Student: The target is a bacterial ferredoxin: MARIIQNYEECIGCGTCAALCPKFWEMVEGEAKARPIGGKKDEETGEYELEVEESEIGCNQEAADACPVQIIQIR

The starting nanobody, numbered sequentially, is: QVQLQESGGGLVQAGGSLRLSCAASRSIDGIYAMNWYRQPPGMQRELVATILSSGRIYYADSVKGRFTISRDRARNTVYLQMNSLKPEDTGVYYCNAILIDLERRIAYHYWGQGTQVTVSS

Predicted structure:
């Protein structure tokens, strides 16, 4: 299992992750931010986390690499 | 503010080639991302290709190996070379620019008016 972690509070809403990787990333209506589809928000940290099979990381790597504020991690 | 003007669209037979141009009204060196999107008939707009200010390039899977994004900084222009065109490549192609204001933590999106590409069998 791979863990996709996003520091949601630091997202600036550029939309590049959702454009490159629409299978796993969506824009949140009304907040001008992106989040991982099906991710769970940690209420204490404000981060989103999604677990995927390592074989299904796919375009998440491109989304993480392209983020202008580098708030997407794959662990 | 960035104004974007696409050109180069047209009618082409399957297997043919077209080169799209997107002229920007300012230096593209300060633009975080220049993107090509397309909107096929009756469908939602989808990303085709991205070139980041760093020079890093991304393509949609459906166009890899057939399309090439490039830029000419002297002319403030981004290109999309489209080879081996297929009927499913038909749509309106849009240029998009993303500017980042890190101090205000805001991303700005600018769109061209689009250029029609039609690929006949």
């Amino acid at each position: 299992m791979a863990r996709i972690i996003q520091n949601y509070e630091e997202c600036i809403g550029c939309g590049t992750c959702a454009a490159l990787c629409p299978k796993f990333w969506e824009m949140v209506e009304g907040e001008a931010k992106a989040r991982p589809i099906g991710g769970k928000k940690d209420e204490e940290t404000g981060e989103y986390e999604l677990e995927v099979e390592e074989s299904e990381i796919g375009c998440n790597q491109e989304a993480a690499d392209a983020c202008p504020v580098q708030i997407i991690q794959i662990r | 503010q960035v104004q974007l003007q696409e050109s180069g669209g047209g009618l082409v037979q399957a297997g043919g080639s077209l080169r799209l141009s997107c002229a920007a009204s300012r230096s593209i060196d300060g633009i975080y991302a220049m993107n090509w999107y397309r909107q096929p008939p009756g469908m939602q707009r989808e990303l085709v290709a991205t070139i980041l200010s760093s020079g890093r390039i991304y393509y949609a899977d459906s166009v890899k190996g057939r399309f090439t994004i490039s830029r000419d900084r002297a002319r403030n222009t981004v290109y999309l070379q489209m080879n081996s065109l297929k009927p499913e490549d038909t749509g309106v192609y849009y240029c998009n620019a993303i500017l980042i204001d890190l101090e205000r933590r805001i991303a700005y999106h600018y769109w061209g008016q689009g250029t029609q590409v039609t690929v006949s069998s």

Tutor: All structures and changes in binding here are predictions, not measurements.

Student: The nanobody's Ile98, in CDR3, grazes target Cys14 and Thr16. What does Ile98Phe do to the strength of the complex?

Tutor: It is predicted to weaken it greatly, leaving no reliable pose. A rigid ring may be too bulky here.

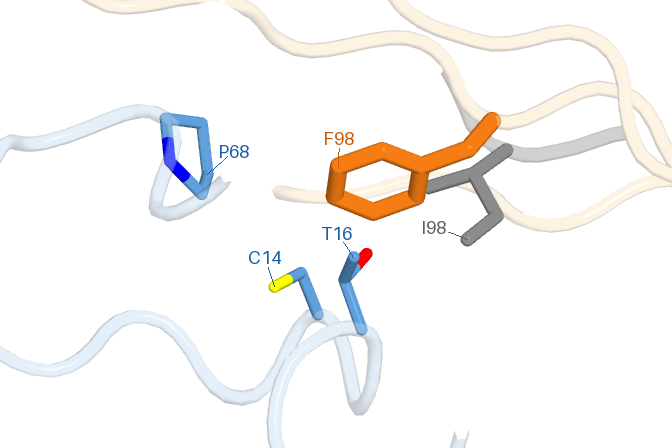
Ile98Phe near target Cys14, Thr16 and Pro68, with the old side chain gray, the new orange and the target blue. Dashes in these pictures mark polar contacts in a single prediction; the discussion ignores those that don't recur across predictions.

Student: Arg105, also in CDR3, lies against target Glu10 and Ile12, forming a salt bridge and a backbone hydrogen bond with Glu10. Is Ile98Val + Arg105Asn likely to harm binding?

Tutor: Yes, likely harmful. Val98 meets target Cys14, and the loop gains backbone hydrogen bonds to target Ile12 and Gly13, but Asn105 keeps only Ile12. Losing Glu10 may outweigh the gains.

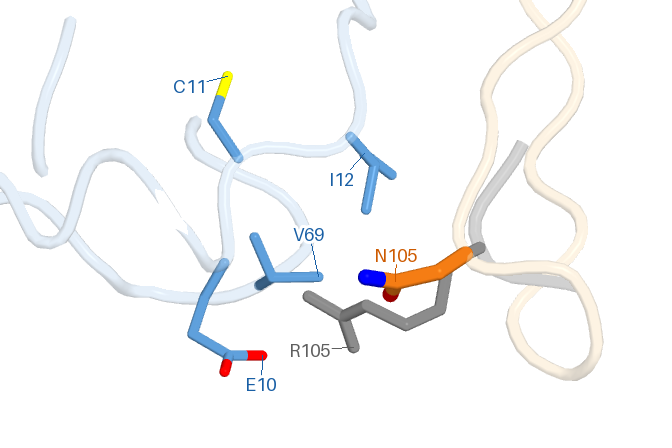
Arg105Asn near target Glu10 and Ile12.

Student: Tyr32, in CDR1, hydrogen-bonds to the target's Ala66 backbone and rests on its Pro68. Does Tyr32Ile + Arg105Ile improve complementarity?

Tutor: No, predicted binding worsens sharply, with no dependable pose. Isoleucine cannot offer either side chain's polar bonds, though the blame can't be divided.

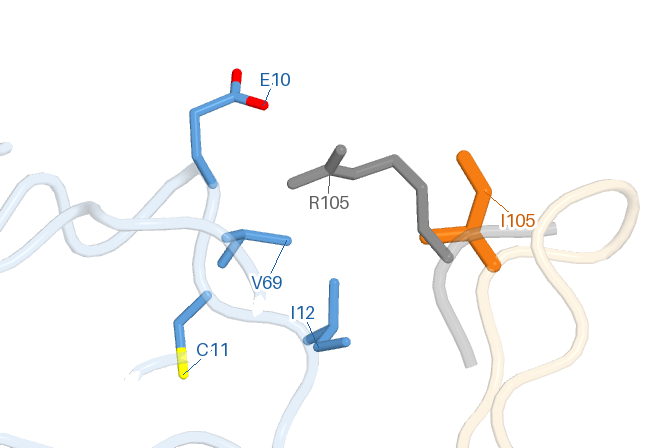
Arg105Ile, overlaid on the earlier pose, near target Glu10 and Ile12.

Student: Leu102, in CDR3, brushes target Val69. What does Leu102Asn + Arg105Tyr do to the complex?

Tutor: It weakens it greatly in the prediction, and the placement becomes uncertain. Losing a nonpolar side chain or the salt bridge could be responsible.

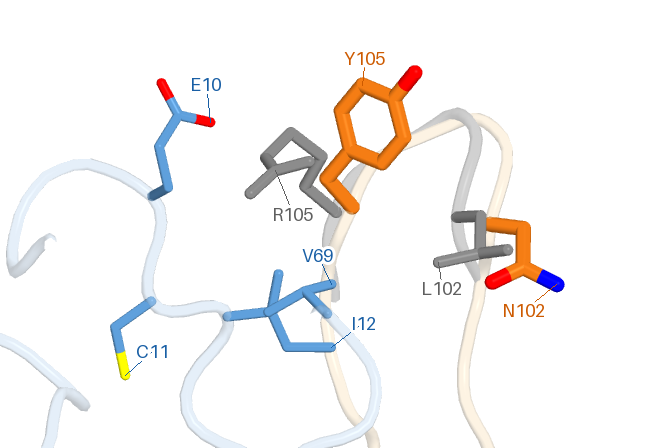
Leu102Asn + Arg105Tyr near target Glu10, Ile12 and Val69.

Student: Is Tyr32Leu alone, replacing the residue on target Ala66 and Pro68, likely to be harmful?

Tutor: Yes, likely very harmful. Leu32 touches target Cys14 and Pro68, but the hydrogen bond disappears and contacts around target Leu20 rearrange. Nonpolar contact alone seems a poor replacement for tyrosine.

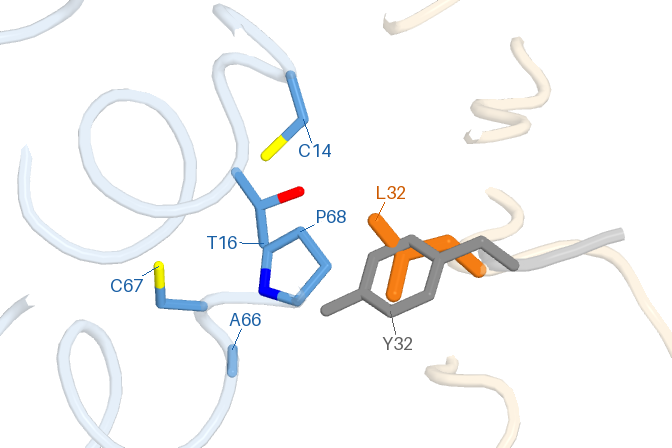
Tyr32Leu near target Cys14, Ala66 and Pro68.

Student: Does Tyr32Leu + Ile98His, which also changes the residue beside target Cys14 and Thr16, improve the fit?

Tutor: No, modelled binding is far worse, without a credible pose. Tyr32Leu is already costly, so histidine's share is unclear.

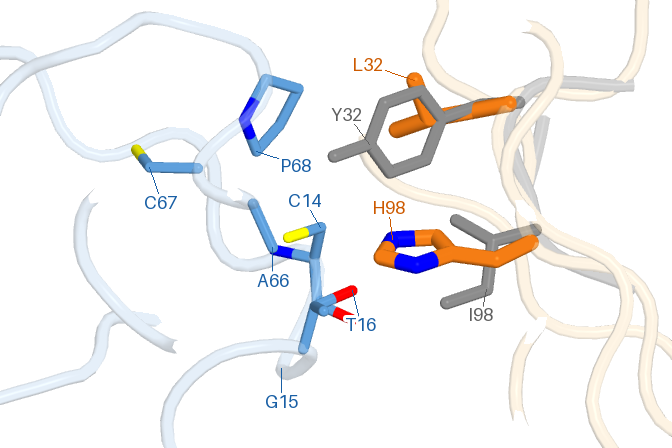
Tyr32Leu + Ile98His, overlaid on the earlier pose, near target Cys14, Thr16 and Pro68.

Student: Tyr108, in CDR3, has no lasting contact with the target. How does Tyr108Gly affect the complex?

Tutor: Nothing notable is predicted. Gly108 makes no steady contact either, although the binder's Ile98 and His109 gain contacts around target Gly13 and Cys14. The ring seems dispensable, but the starting design remains the current lead.

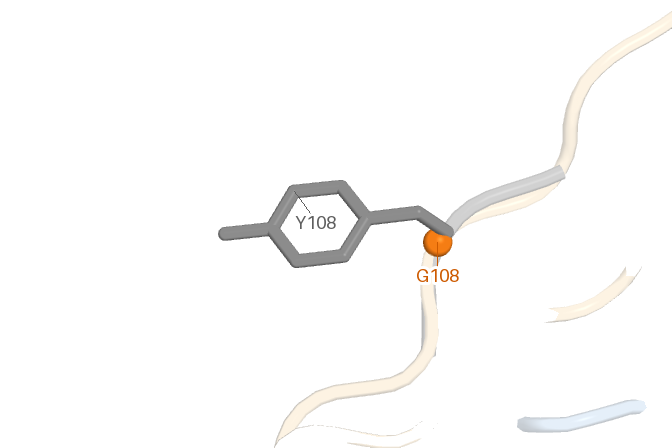
Tyr108Gly, with no target residue close enough to draw.

Student: Ala107, in CDR3, sits against target Cys14, which Ile98 grazes. Is Ile98Met + Ala107Phe likely to hurt?

Tutor: Yes, likely harmful. Met98 contacts target Cys14 and Phe107 covers Ile12 through Cys14. However, the binder's Ile100 leaves target Ile12, and its His109 loses a hydrogen bond to the Cys14 backbone. The added bulk may displace its neighbors.

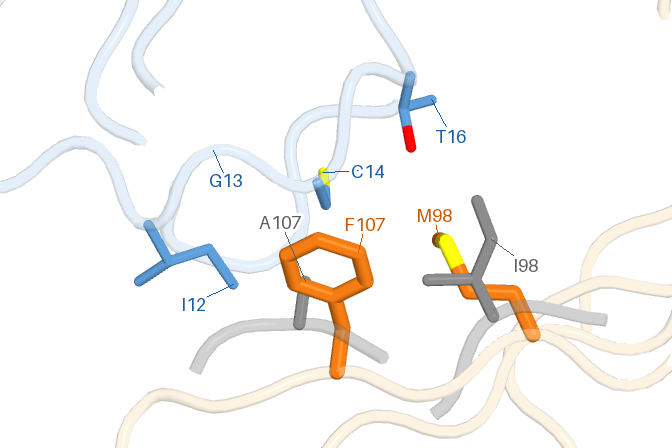
Ile98Met + Ala107Phe near target Ile12, Gly13 and Cys14.

Student: Arg105 holds target Glu10 and Ile12, while Ile106 makes no steady contact. Does Arg105Trp + Ile106Arg improve complementarity?

Tutor: Yes, predicted binding improves, making this the current lead. Trp105 gives up the salt bridge but keeps the Glu10 backbone hydrogen bond and spans target Glu10, Ile12 and Val69. Its indole offers both a donor and a broad nonpolar face. Arg106 only skims target Ile12, though its charge might suit this acidic protein, so the credit is unresolved.

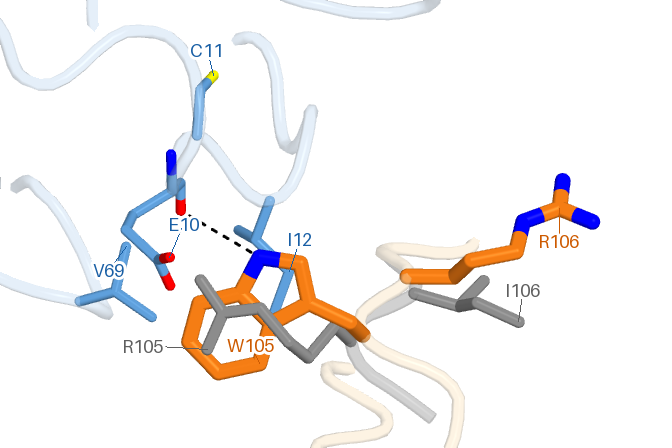
Arg105Trp + Ile106Arg near target Glu10, Ile12 and Val69.

Student: On that background, what does Tyr32Val, at the contact with target Ala66 and Pro68, do to the complex?

Tutor: It is expected to weaken it severely, and no trustworthy pose emerges. Valine is short and has no hydroxyl, so it probably fills neither of tyrosine's roles.

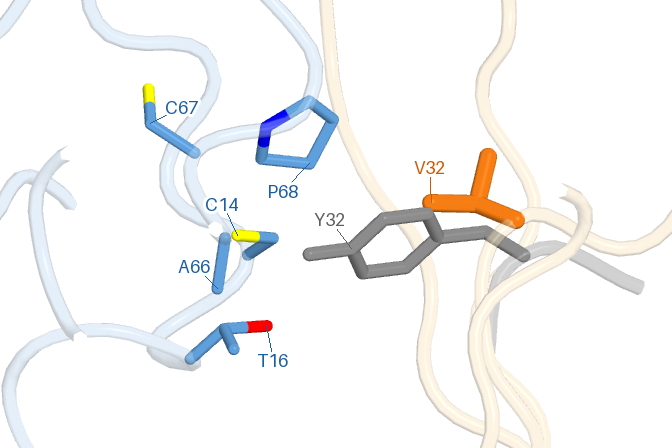
Tyr32Val near target Ala66 and Pro68.

Student: Tyr58, in CDR2, lies on target Leu20, Glu62 and Ala66, and Arg106 skims target Ile12. Is Tyr58Glu + Arg106Gly likely to be harmful?

Tutor: Yes, likely very harmful, with no settled pose. Glutamate may be repelled by target Glu62 and Asp65, while glycine removes a positive charge and could loosen CDR3.

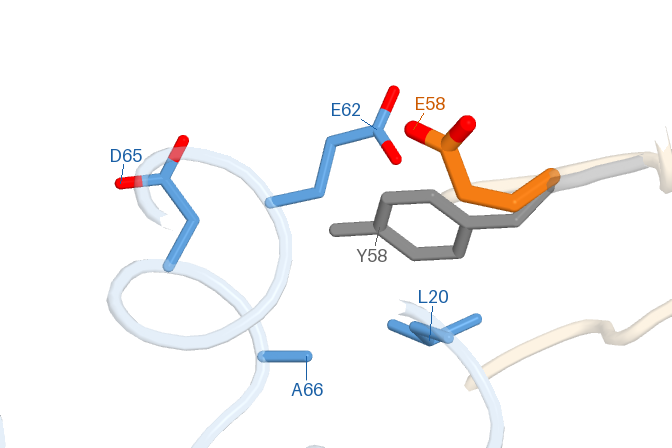
Tyr58Glu, overlaid on the earlier pose, near target Leu20, Glu62 and Asp65.

Student: Tyr32 still holds target Ala66 and Pro68, and Leu102 now brushes target Ile12 and Val69. Does Tyr32Phe + Leu102Ser improve the fit?

Tutor: No, computed binding worsens. Phe32 keeps Pro68 but loses the hydrogen bond, and Ser102 has no steady contact. The decline is milder than with aliphatic residues at 32, hinting that the ring itself helps.

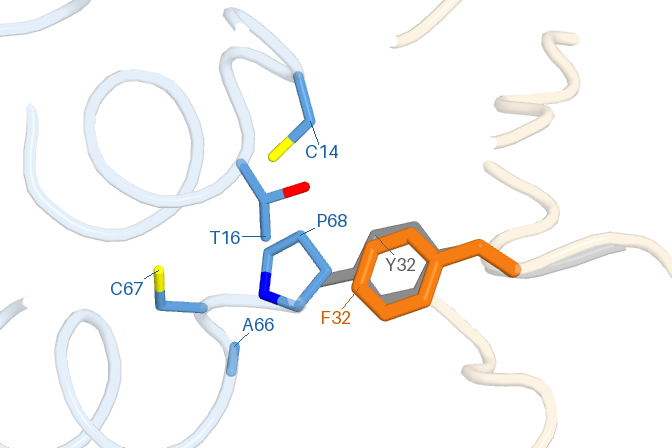
Tyr32Phe near target Ala66 and Pro68.

Student: Leu52, in CDR2, shares target Ala66 with Tyr58. What does Leu52Asn + Tyr58Glu do to the complex?

Tutor: The prediction is a much weaker complex with no reliable pose. Both designs containing Glu58 fare badly, consistent with charge repulsion, but Asn52 also removes a nonpolar side chain.

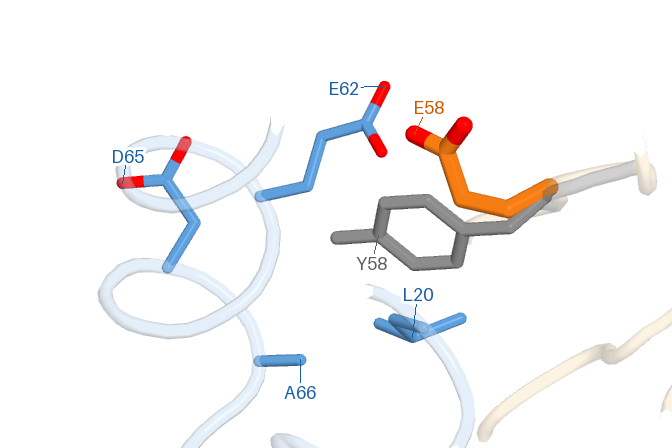
Tyr58Glu, overlaid on the earlier pose, near target Glu62, Asp65 and Ala66.

Student: Arg56, in CDR2, forms a salt bridge with target Asp65, beside Tyr58's patch. Is Arg56Lys + Tyr58Met likely to hurt?

Tutor: Yes, likely harmful. Yet Lys56 keeps the salt bridge and Met58 touches the same residues as tyrosine. Apart from the binder's Ile100 leaving target Ile12, the contacts offer little explanation.

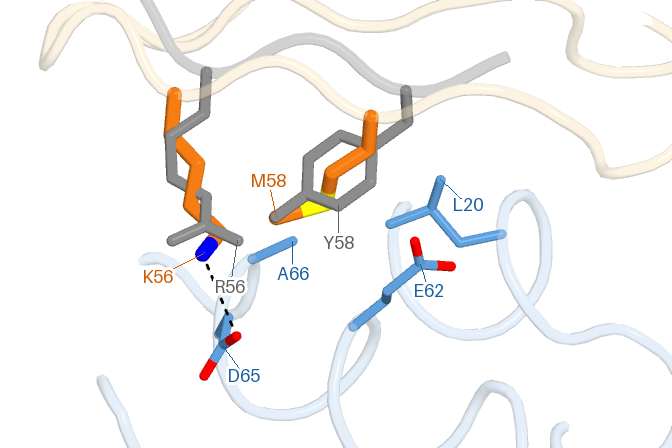
Arg56Lys + Tyr58Met near target Leu20, Glu62 and Asp65.

Student: Does Leu102Tyr, where leucine brushes target Ile12 and Val69, improve complementarity?

Tutor: Yes, modelled binding improves, and it joins the current lead. Tyr102 settles against target Ile12, while the binder's Tyr32 gains contact with target Cys14 and a hydrogen bond to Thr16. The larger ring probably covers surface that leucine hardly reaches.

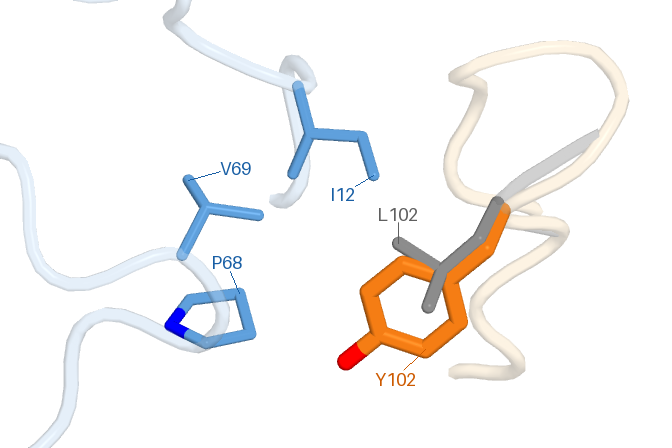
Leu102Tyr near target Ile12, Pro68 and Val69.

Student: Tyr58 lies on target Leu20, Glu62 and Ala66, and Ile98 grazes target Cys14 and Thr16. What does Tyr58Asn + Ile98Met do to the complex?

Tutor: It is predicted to weaken it greatly. Asn58 hydrogen-bonds to the target's Ala19 backbone and keeps Leu20, but loses Glu62 and Ala66. Met98 meets target Cys14, and Tyr32's new contacts vanish. Asparagine may be too small to span this patch.

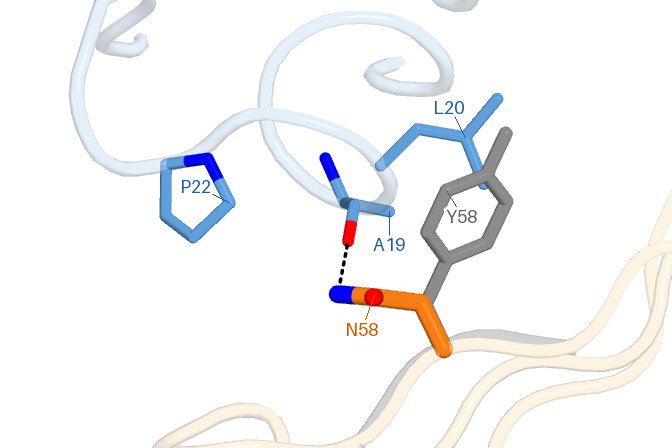
Tyr58Asn near target Ala19, Leu20 and Pro22, with the old binder overlaid on the new pose.

Student: At those same two contacts, is Tyr58Phe + Ile98Leu likely to be harmful?

Tutor: No, likely beneficial, and it becomes the current lead. Phe58 keeps tyrosine's partners and adds target Asp65, while Leu98 rests on target Cys14. The binder's Tyr37 reaches target Ala19, its Lys64 pairs with Glu62 and its Tyr102 meets Val69, although Tyr32 loses Cys14 and Thr16. The hydroxyl at 58 seems unnecessary, and leucine's shape may suit 98, but neither substitution is isolated.

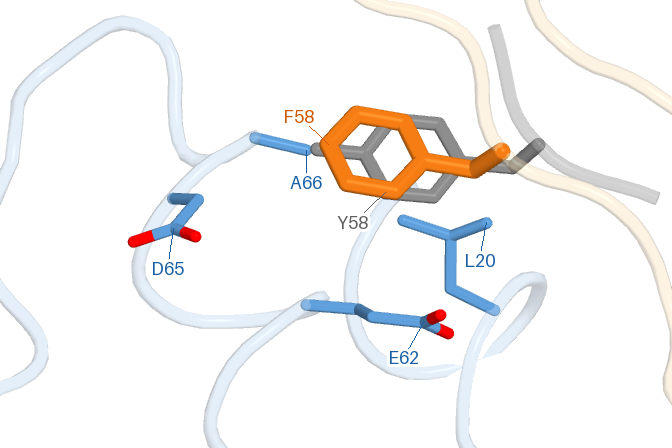
Tyr58Phe near target Leu20, Glu62, Asp65 and Ala66.

Student: Which design is best overall?

Tutor: The one carrying Tyr58Phe + Ile98Leu + Leu102Tyr + Arg105Trp + Ile106Arg. It is predicted to bind far better than the start, with a confidently modelled interface: QVQLQESGGGLVQAGGSLRLSCAASRSIDGIYAMNWYRQPPGMQRELVATILSSGRIFYADSVKGRFTISRDRARNTVYLQMNSLKPEDTGVYYCNALLIDYERWRAYHYWGQGTQVTVSS

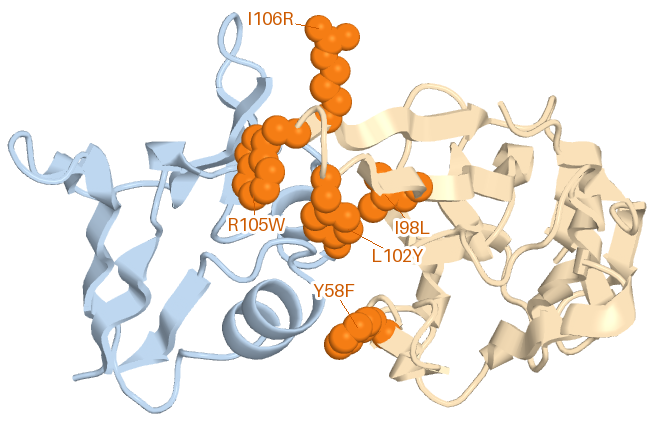
The final complex, with the target pale blue, the binder pale orange and the changed side chains as orange spheres.

Student: What does this target want from a binder?

Tutor: The predictions favor aromatic side chains at four binder positions. Tyr32 rests on target Pro68 and hydrogen-bonds to the Ala66 backbone. Phe58 spans the target's helical patch of Leu20, Glu62, Asp65 and Ala66. Tyr102 and Trp105 together cover target Glu10, Ile12 and Val69, bonding to the backbones of Pro68 and Glu10 respectively.

Around target Cys14, they favor modest nonpolar residues, Leu98 and Ala107, with His109 bonding to its backbone. The binder's Leu47, Leu52 and Ile100 add nonpolar contact, while its Arg56 and Lys64 pair with target Asp65 and Glu62.

They argue against replacing Tyr32 or putting phenylalanine at 98. Less certainly, since these substitutions come in pairs, they disfavor acidic or small polar residues at 58, small polar ones at 102, and bulk at 107.